The target is the archaeal UPF0235 protein D7H99_01040: MTLDGQAILHVKVHPAAKEEGIIGYNEWSGELKIAVKAIAEGGKANKALIHVISKSFNLPKEAVEITTGLKLKSKKVKLSTTDIQQIKDIIERKLA

The starting binder is a 122-residue nanobody: QVQLQESGGGLVQAGGSLRLSCAASGNTFSILLMGWYRQAPGKEREFVASIFLSTFTNYADSVKGRFTISRDNAKNTVYLQMNSLKPEDTAVYYCAVPGDYMDDSGRISYYWGQGTQVTVSS

Folding the sequences together gives this model.
């Protein structure tokens, strides 16, 4: 049994963007809005999303998994981390 | 699975104050958005307030300036401070968080608490 904490992020992907990163949240769904430069084709946006999340939260790519919504813009992303509060703090700073 | 438990309701005179709390338990490790809704007898459930993380708040017009939502960012507990209460604030107050399911039309299921009664007498 792992003792690691996990964060499940509900995200909305905005592909083909000029700038990548965390760009907002939906006040009703709680989805985090994440822009990627990659187009929504052949898994390119999914790969780019993992990269943006890994970079934004300072996590290895192996700690980032899209668990639901591989073909949808609305996705669930599991982060394997022992510091869930750091994830929340990073989001708050990015949105501030 | 997330379980929500409201507390702090009761009977209060018009002009008075109450503080509601909602504790989330279960698989709570990524709850970013928490909210309060209320339902008066014979009416539809209506939005009251929401908070994203600890700083990004939203309020229904009918409660702005009287109600304050807050939370400790490190905890999955949300608070609603209700001041200058009016008889029309009488309702069952529910805590809510977005659930794990979104349908094809983008509708989001919520986890709901059992509710706490707030009664404001004139």
């Amino acid at each position: 049994m792992t003792l690691d904490g996990q964060a499940i992020l509900h995200v909305k992907v905005h592909p083909a963007a000029k700038e990548e990163g965390i760009i907002g949240y939906n006040e009703w769904s709680g989805e985090l809005k994440i822009a990627v430069k990659a187009i929504a084709e052949g898994g390119k946006a999914n790969k780019a999303l993992i990269h943006v999340i890994s970079k934004s939260f300072n996590l290895p790519k192996e700690a980032v998994e899209i668990t639901t919504g591989l073909k949808l813009k609305s996705k669930k992303v599991k982060l394997s981390t022992t510091d869930i509060q750091q994830i929340k703090d990073i989001i708050e700073r990015k949105l501030a | 699975q997330v379980q929500l438990q409201e507390s702090g309701g009761g009977l209060v005179q018009a002009g008075g104050s109450l503080r509601l709390s909602c504790a989330a338990s279960g698989n709570t490790f990524s709850i970013l958005l928490m909210g309060w809704y209320r339902q008066a007898p014979g009416k539809e459930r209506e939005f009251v307030a929401s908070i994203f993380l600890s700083t990004f708040t939203n309020y229904a017009d009918s409660v702005k300036g009287r109600f304050t939502i807050s939370r400790d960012n490190a905890k999955n507990t949300v608070y609603l401070q209700m001041n200058s209460l009016k008889p029309e604030d009488t309702a069952v107050y529910y805590c809510a968080v977005p659930g794990d399911y979104m349908d094809d039309s983008g509708r989001i299921s919520y986890y709901w608490g059992q509710g706490t009664q707030v009664t404001v007498s004139s």

The site on the target combines a helical face (I84, Q85, K88, I91, E92, L95), strand residues (including I8, L9, H10, Y25 and K76) and a loop holding E27, W28 and S29. Every structure and binding verdict here comes from computation, not experiment. Residues are numbered sequentially, without an antibody scheme. Each design modifies the running best, initially the starting nanobody, and its edits carry forward only if it takes that place.

## Design 1

The binder's L53, in CDR2, rests against target K88, I91 and E92. Would you expect L53R to help it engage the target?

No, it should hinder engagement severely. No reliable pose emerges. Arginine might pair with E92, but it also brings positive charge near K88 and probably covers the nonpolar I91 poorly.

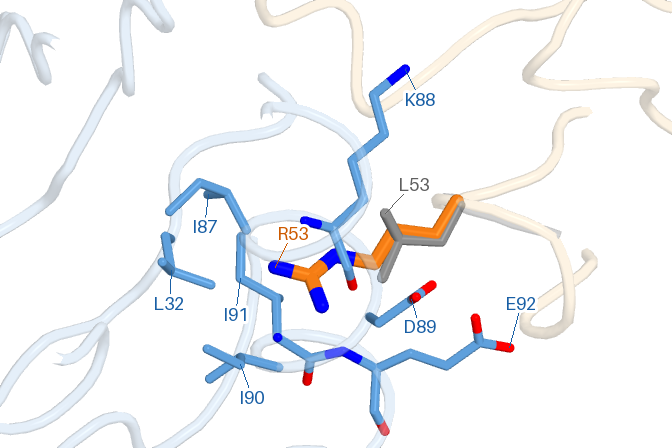
L53R beside target K88, I91 and E92, with the old side chain gray, the new one orange and target residues blue. Each close-up shows one of several predicted models, with close polar atoms joined by dashes; the discussion ignores those that don't recur across predictions.

## Design 2

T55, also in CDR2, hydrogen-bonds to target E92. Is binding gained or reduced with T55I?

Predicted binding is greatly reduced, and the model cannot place the binder with confidence. Isoleucine keeps threonine's branched shape but lacks its hydroxyl, which likely deprives E92 of a partner.

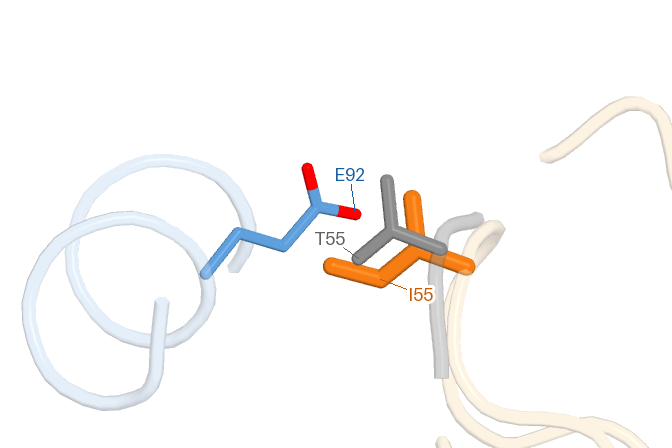
T55I beside target E92.

## Design 3

L33 in CDR1 contacts target W28 and G30, while F56 in CDR2 lies against target Y25, E92 and L95. Will L33A/F56A let the binder engage more strongly?

No, far less strongly by prediction, with no dependable pose. Two alanines remove considerable nonpolar surface, though either edit could account for the loss.

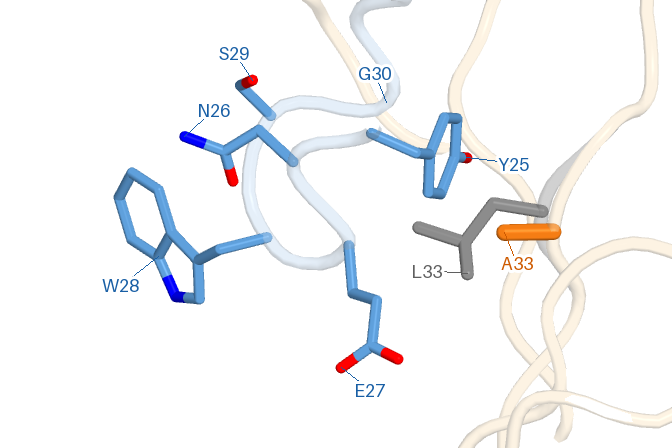
L33A near target E27, W28 and G30.

## Design 4

F52 in CDR2 sits against target Y25, G30 and L95. Does the F52L variant outperform the running best at binding?

No, it is predicted to underperform badly, and its placement is uncertain. Leucine is still hydrophobic, so the ring's size or flat shape probably matters here.

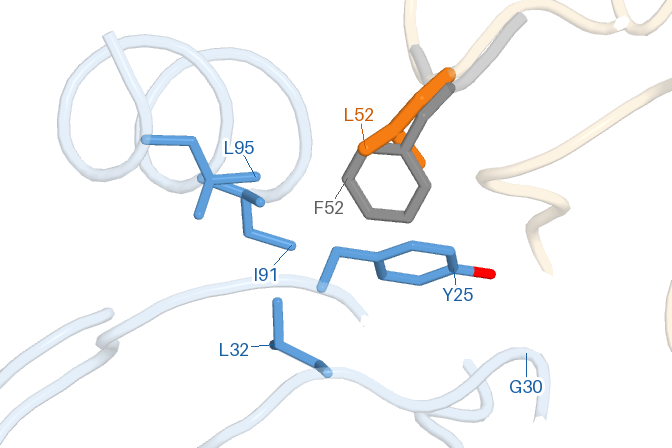
F52L among target Y25, G30, I91 and L95.

## Design 5

Consider another replacement for the F52 ring that meets target Y25, G30 and L95. Is F52H beneficial, detrimental or neutral?

It is strongly detrimental in the model, again without a trustworthy pose. Histidine offers a ring, but a smaller, polar one. Together, the two variants suggest that this patch needs both bulk and nonpolar character.

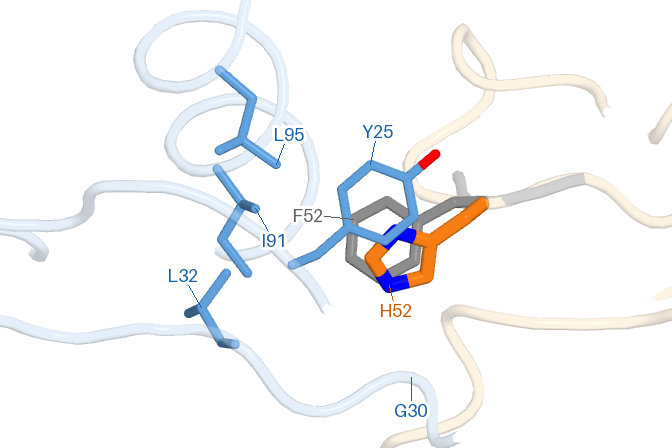
F52H among target Y25, G30, I91 and L95.

## Design 6

F29 in CDR1 touches target A7, I8 and I84. With F29H, would the binder hold on more firmly?

Yes, more firmly according to the prediction, and this becomes the running best. H29 keeps only the I84 contact, so the contacts do not explain the gain.

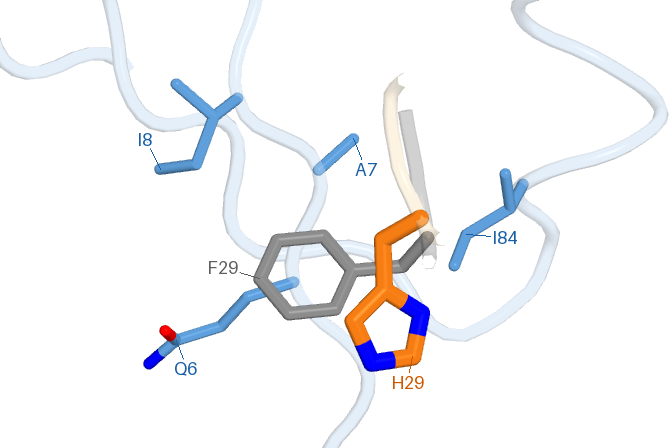
F29H near target A7, I8 and I84.

## Design 7

S30 in CDR1 touches target I8, while D104 in CDR3 has no stable contact. Would you expect S30T/D104Y to help engagement?

Yes, it should help, and both edits carry forward. T30 hydrogen-bonds to the backbone of target I8 and leans on L9. Binder S54 and T55 gain backbone hydrogen bonds to target E92, and framework N73 gains one to K88, although the binder's L32 loses touch with K88. Y104 makes no lasting contact, so threonine's added methyl is the likelier cause, but neither edit is tested alone.

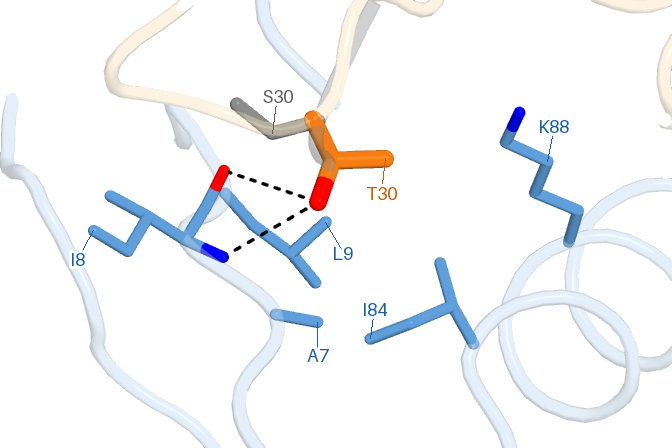
S30T near target I8, L9 and K88.

## Design 8

The binder's L33 contacts target W28 and G30, and its L53 contacts K88, I91 and E92. Is binding gained or reduced with L33F/L53F?

It is sharply reduced in the prediction, which finds no convincing pose. One or both rings may be too bulky for spaces that accommodate leucine.

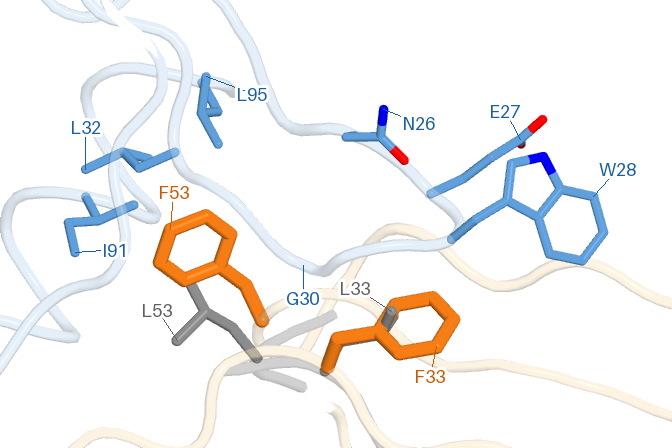
L33F/L53F with target W28, G30, I91 and L95.

## Design 9

T57 in CDR2 makes no persistent contact with the target. Will T57P let the binder engage more strongly?

No, about as strongly in the model, so the edit is not kept. P57 also stays clear of the target, and neighboring F56 loses its contact with target E92. This position seems to tolerate a stiffer backbone without profiting from it.

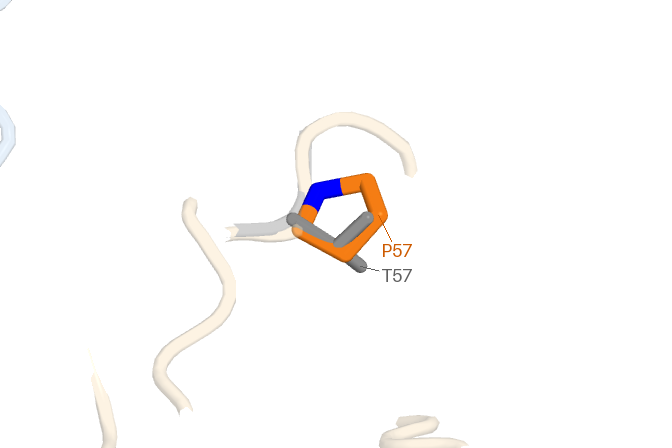
T57P, with no target residue near enough to be drawn.

## Design 10

T30 bonds to the backbone of target I8 and touches L9, while N58 in CDR2 hydrogen-bonds to target E27. Does T30Y/N58H outperform the running best?

No, it is predicted to underperform. Y30 trades I8 and L9 for K88, and H58 touches E27 without bonding. Binder N73 gains a hydrogen bond to target Q85, but S54 loses its backbone bond to E92 and T55 loses both of its bonds there. These missing bonds plausibly explain the decline, whichever edit causes it.

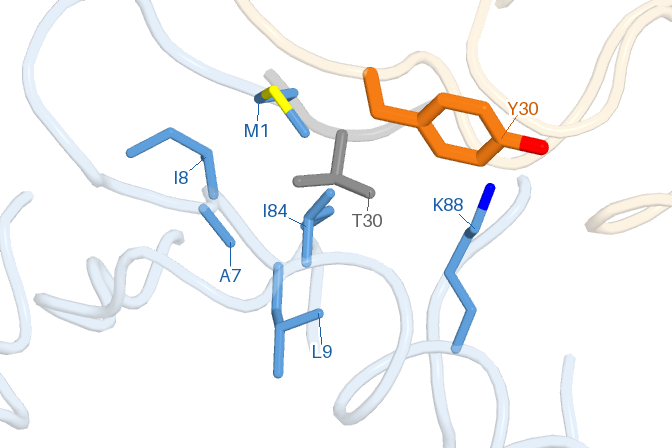
T30Y near target I8, L9 and K88.

## Design 11

S50 in CDR2 only grazes target E27, while F56 now covers target Y25, E92, L95 and A96. Is S50N/F56W beneficial, detrimental or neutral?

It is computed to be highly detrimental. N50 adds a hydrogen bond to the E27 backbone, but W56 misses A96, and binder S54 and T55 lose their backbone bonds to E92. The larger side chains may nudge CDR2 away from its seat on the helix.

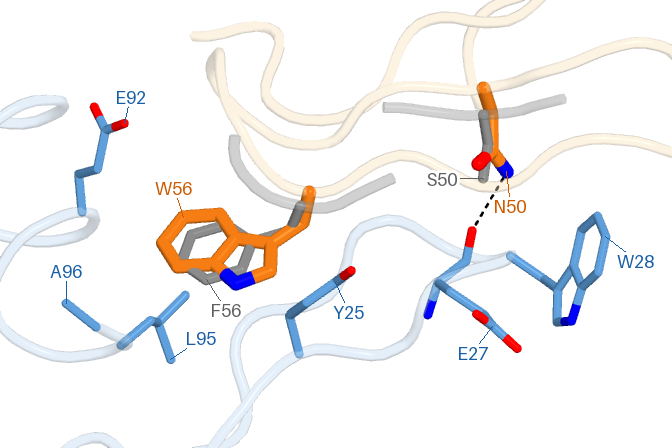
S50N/F56W with target Y25, E27, E92 and L95.

## Design 12

T30 engages target I8 and L9, and S54 in CDR2 bonds to target E92 through both backbone and side chain. With T30H/S54P, would the binder hold on more firmly?

No, much less firmly by prediction, and no clear pose is found. Proline has neither a hydroxyl nor a backbone NH to offer E92, though histidine may also fit poorly beside L9.

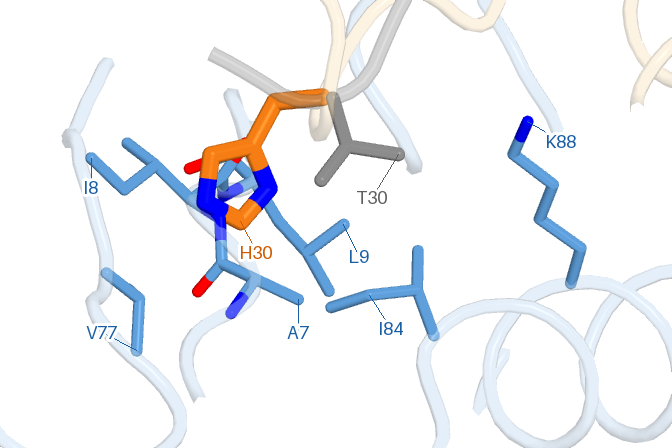
T30H near target I8, L9 and K88.

## Design 13

H29 now just brushes target I8 and H10, while T30 bonds to the I8 backbone and touches L9. Would you expect H29F/T30L to help engagement?

Yes, it should help, making this the running best. The restored F29 lies against I8 and H10. L30 forms a backbone-to-backbone hydrogen bond with I8 and contacts L9 and K88. Binder L33 also reaches target E27, while F52 loses G30 and T55 loses some packing against E92.

The gain may come from better nonpolar coverage of the target's strand. Since histidine fares better at 29 when serine is next door, the preference there may depend on its neighbor.

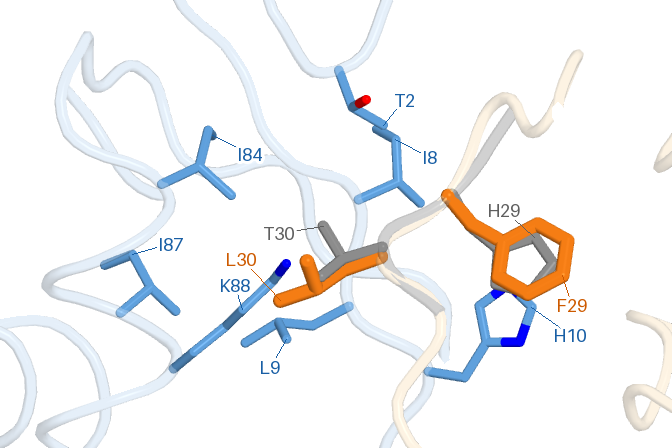
H29F/T30L with target I8, L9, H10 and K88.

## Design 14

T28 in CDR1 skims target I8, and Y110 in CDR3 hydrogen-bonds to the backbone of target W28. Is binding gained or reduced with T28V/Y110L?

Predicted binding is reduced. V28 only brushes target Q6, A7 and I8, L110 hardly reaches W28, and binder I108 loses W28 and S29. New contacts from binder L32, N76 and D100 to target I91, K88 and K76, respectively, do not compensate. A looser grip on the W28 loop is the likely cost, though the edits are not separated.

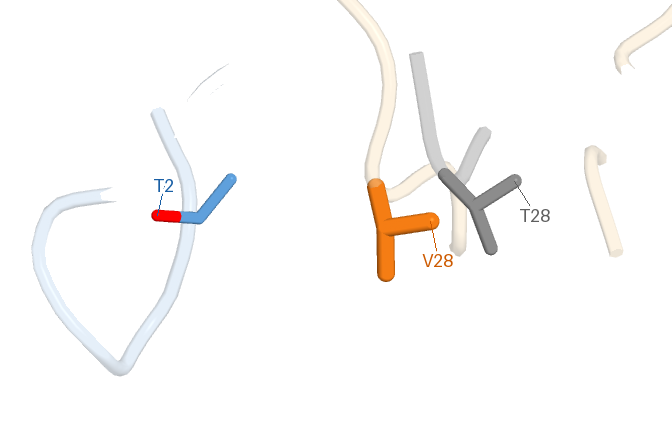
T28V near target T2.

## Design 15

The binder's L30 engages target I8, L9 and K88, and its L53 meets K88, I91 and E92. Will L30H/L53F let it engage more strongly?

No, it is expected to bind far less strongly, with no settled pose. Each edit also appears in an earlier pair that fares badly, so both are suspect, but neither is isolated.

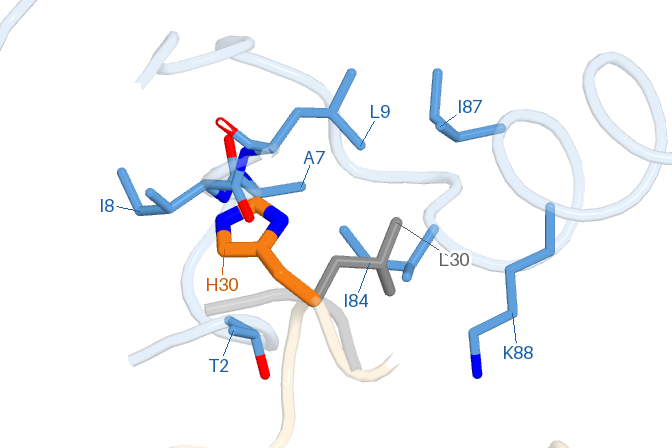
L30H near target I8, L9 and K88.

## Design 16

In CDR1, the binder's L32 lightly touches target L9, G30, L32 and I91, while its L33 contacts target E27, W28 and G30. Does L32I/L33Y outperform the running best?

No, it is predicted to underperform by a wide margin, and the pose is unresolved. Tyrosine may crowd the W28 loop, or isoleucine's branching may disturb CDR1.

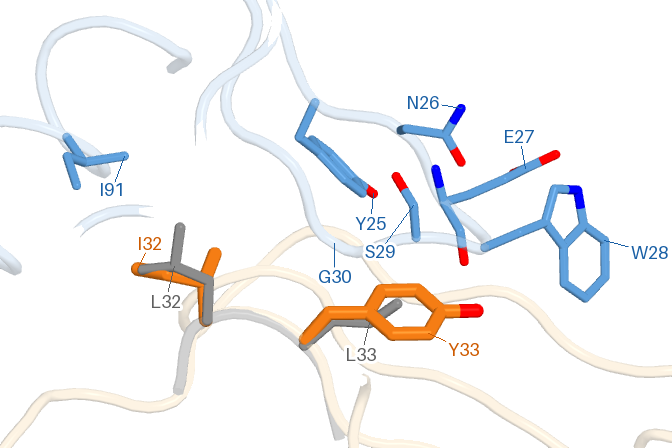
L32I/L33Y with target E27, W28, G30 and I91.

## What the predictions favor

Design 13 is the overall best, with a confidently modelled interface and far better predicted binding than the start. Because F29 is restored, it differs only by S30L/D104Y: QVQLQESGGGLVQAGGSLRLSCAASGNTFLILLMGWYRQAPGKEREFVASIFLSTFTNYADSVKGRFTISRDNAKNTVYLQMNSLKPEDTAVYYCAVPGDYMDYSGRISYYWGQGTQVTVSS

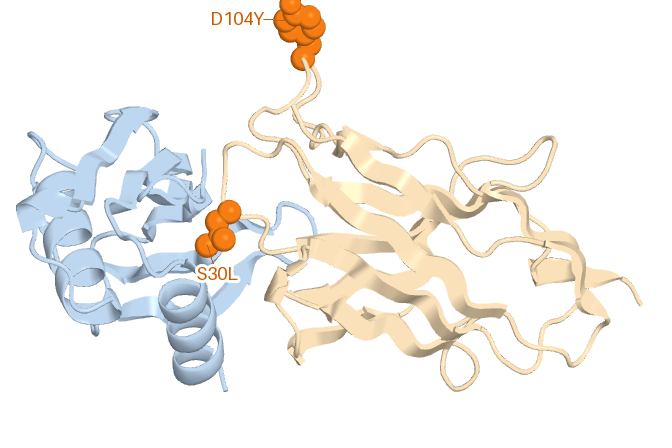
The whole final complex, with the target pale blue, the binder pale orange and the side chains changed from the start as orange spheres.

The predictions favor a CDR2 that fits the target's helix closely. Binder F52 and F56 supply nonpolar rings for Y25 and L95, L53 covers I91, and the small hydroxyl residues S54 and T55 hydrogen-bond to E92. Along the target's I8–H10 strand, they favor leucine at binder position 30, paired with F29.

The target's E27–S29 loop is held by binder L33, F47, P98 and I108, with hydrogen bonds from N58 and Y110. Binder D100 adds a salt bridge to target K76, and N73 bonds to K88, although neither is varied.

Single edits argue against arginine at 53, leucine or histidine at 52, and isoleucine at 55. Paired edits more tentatively warn against rings at 30, 33 and 53, proline at 54, resizing L33 or F56, and replacing N58 or Y110. Above all, a new contact seems a poor trade for the hydrogen bonds to target E92.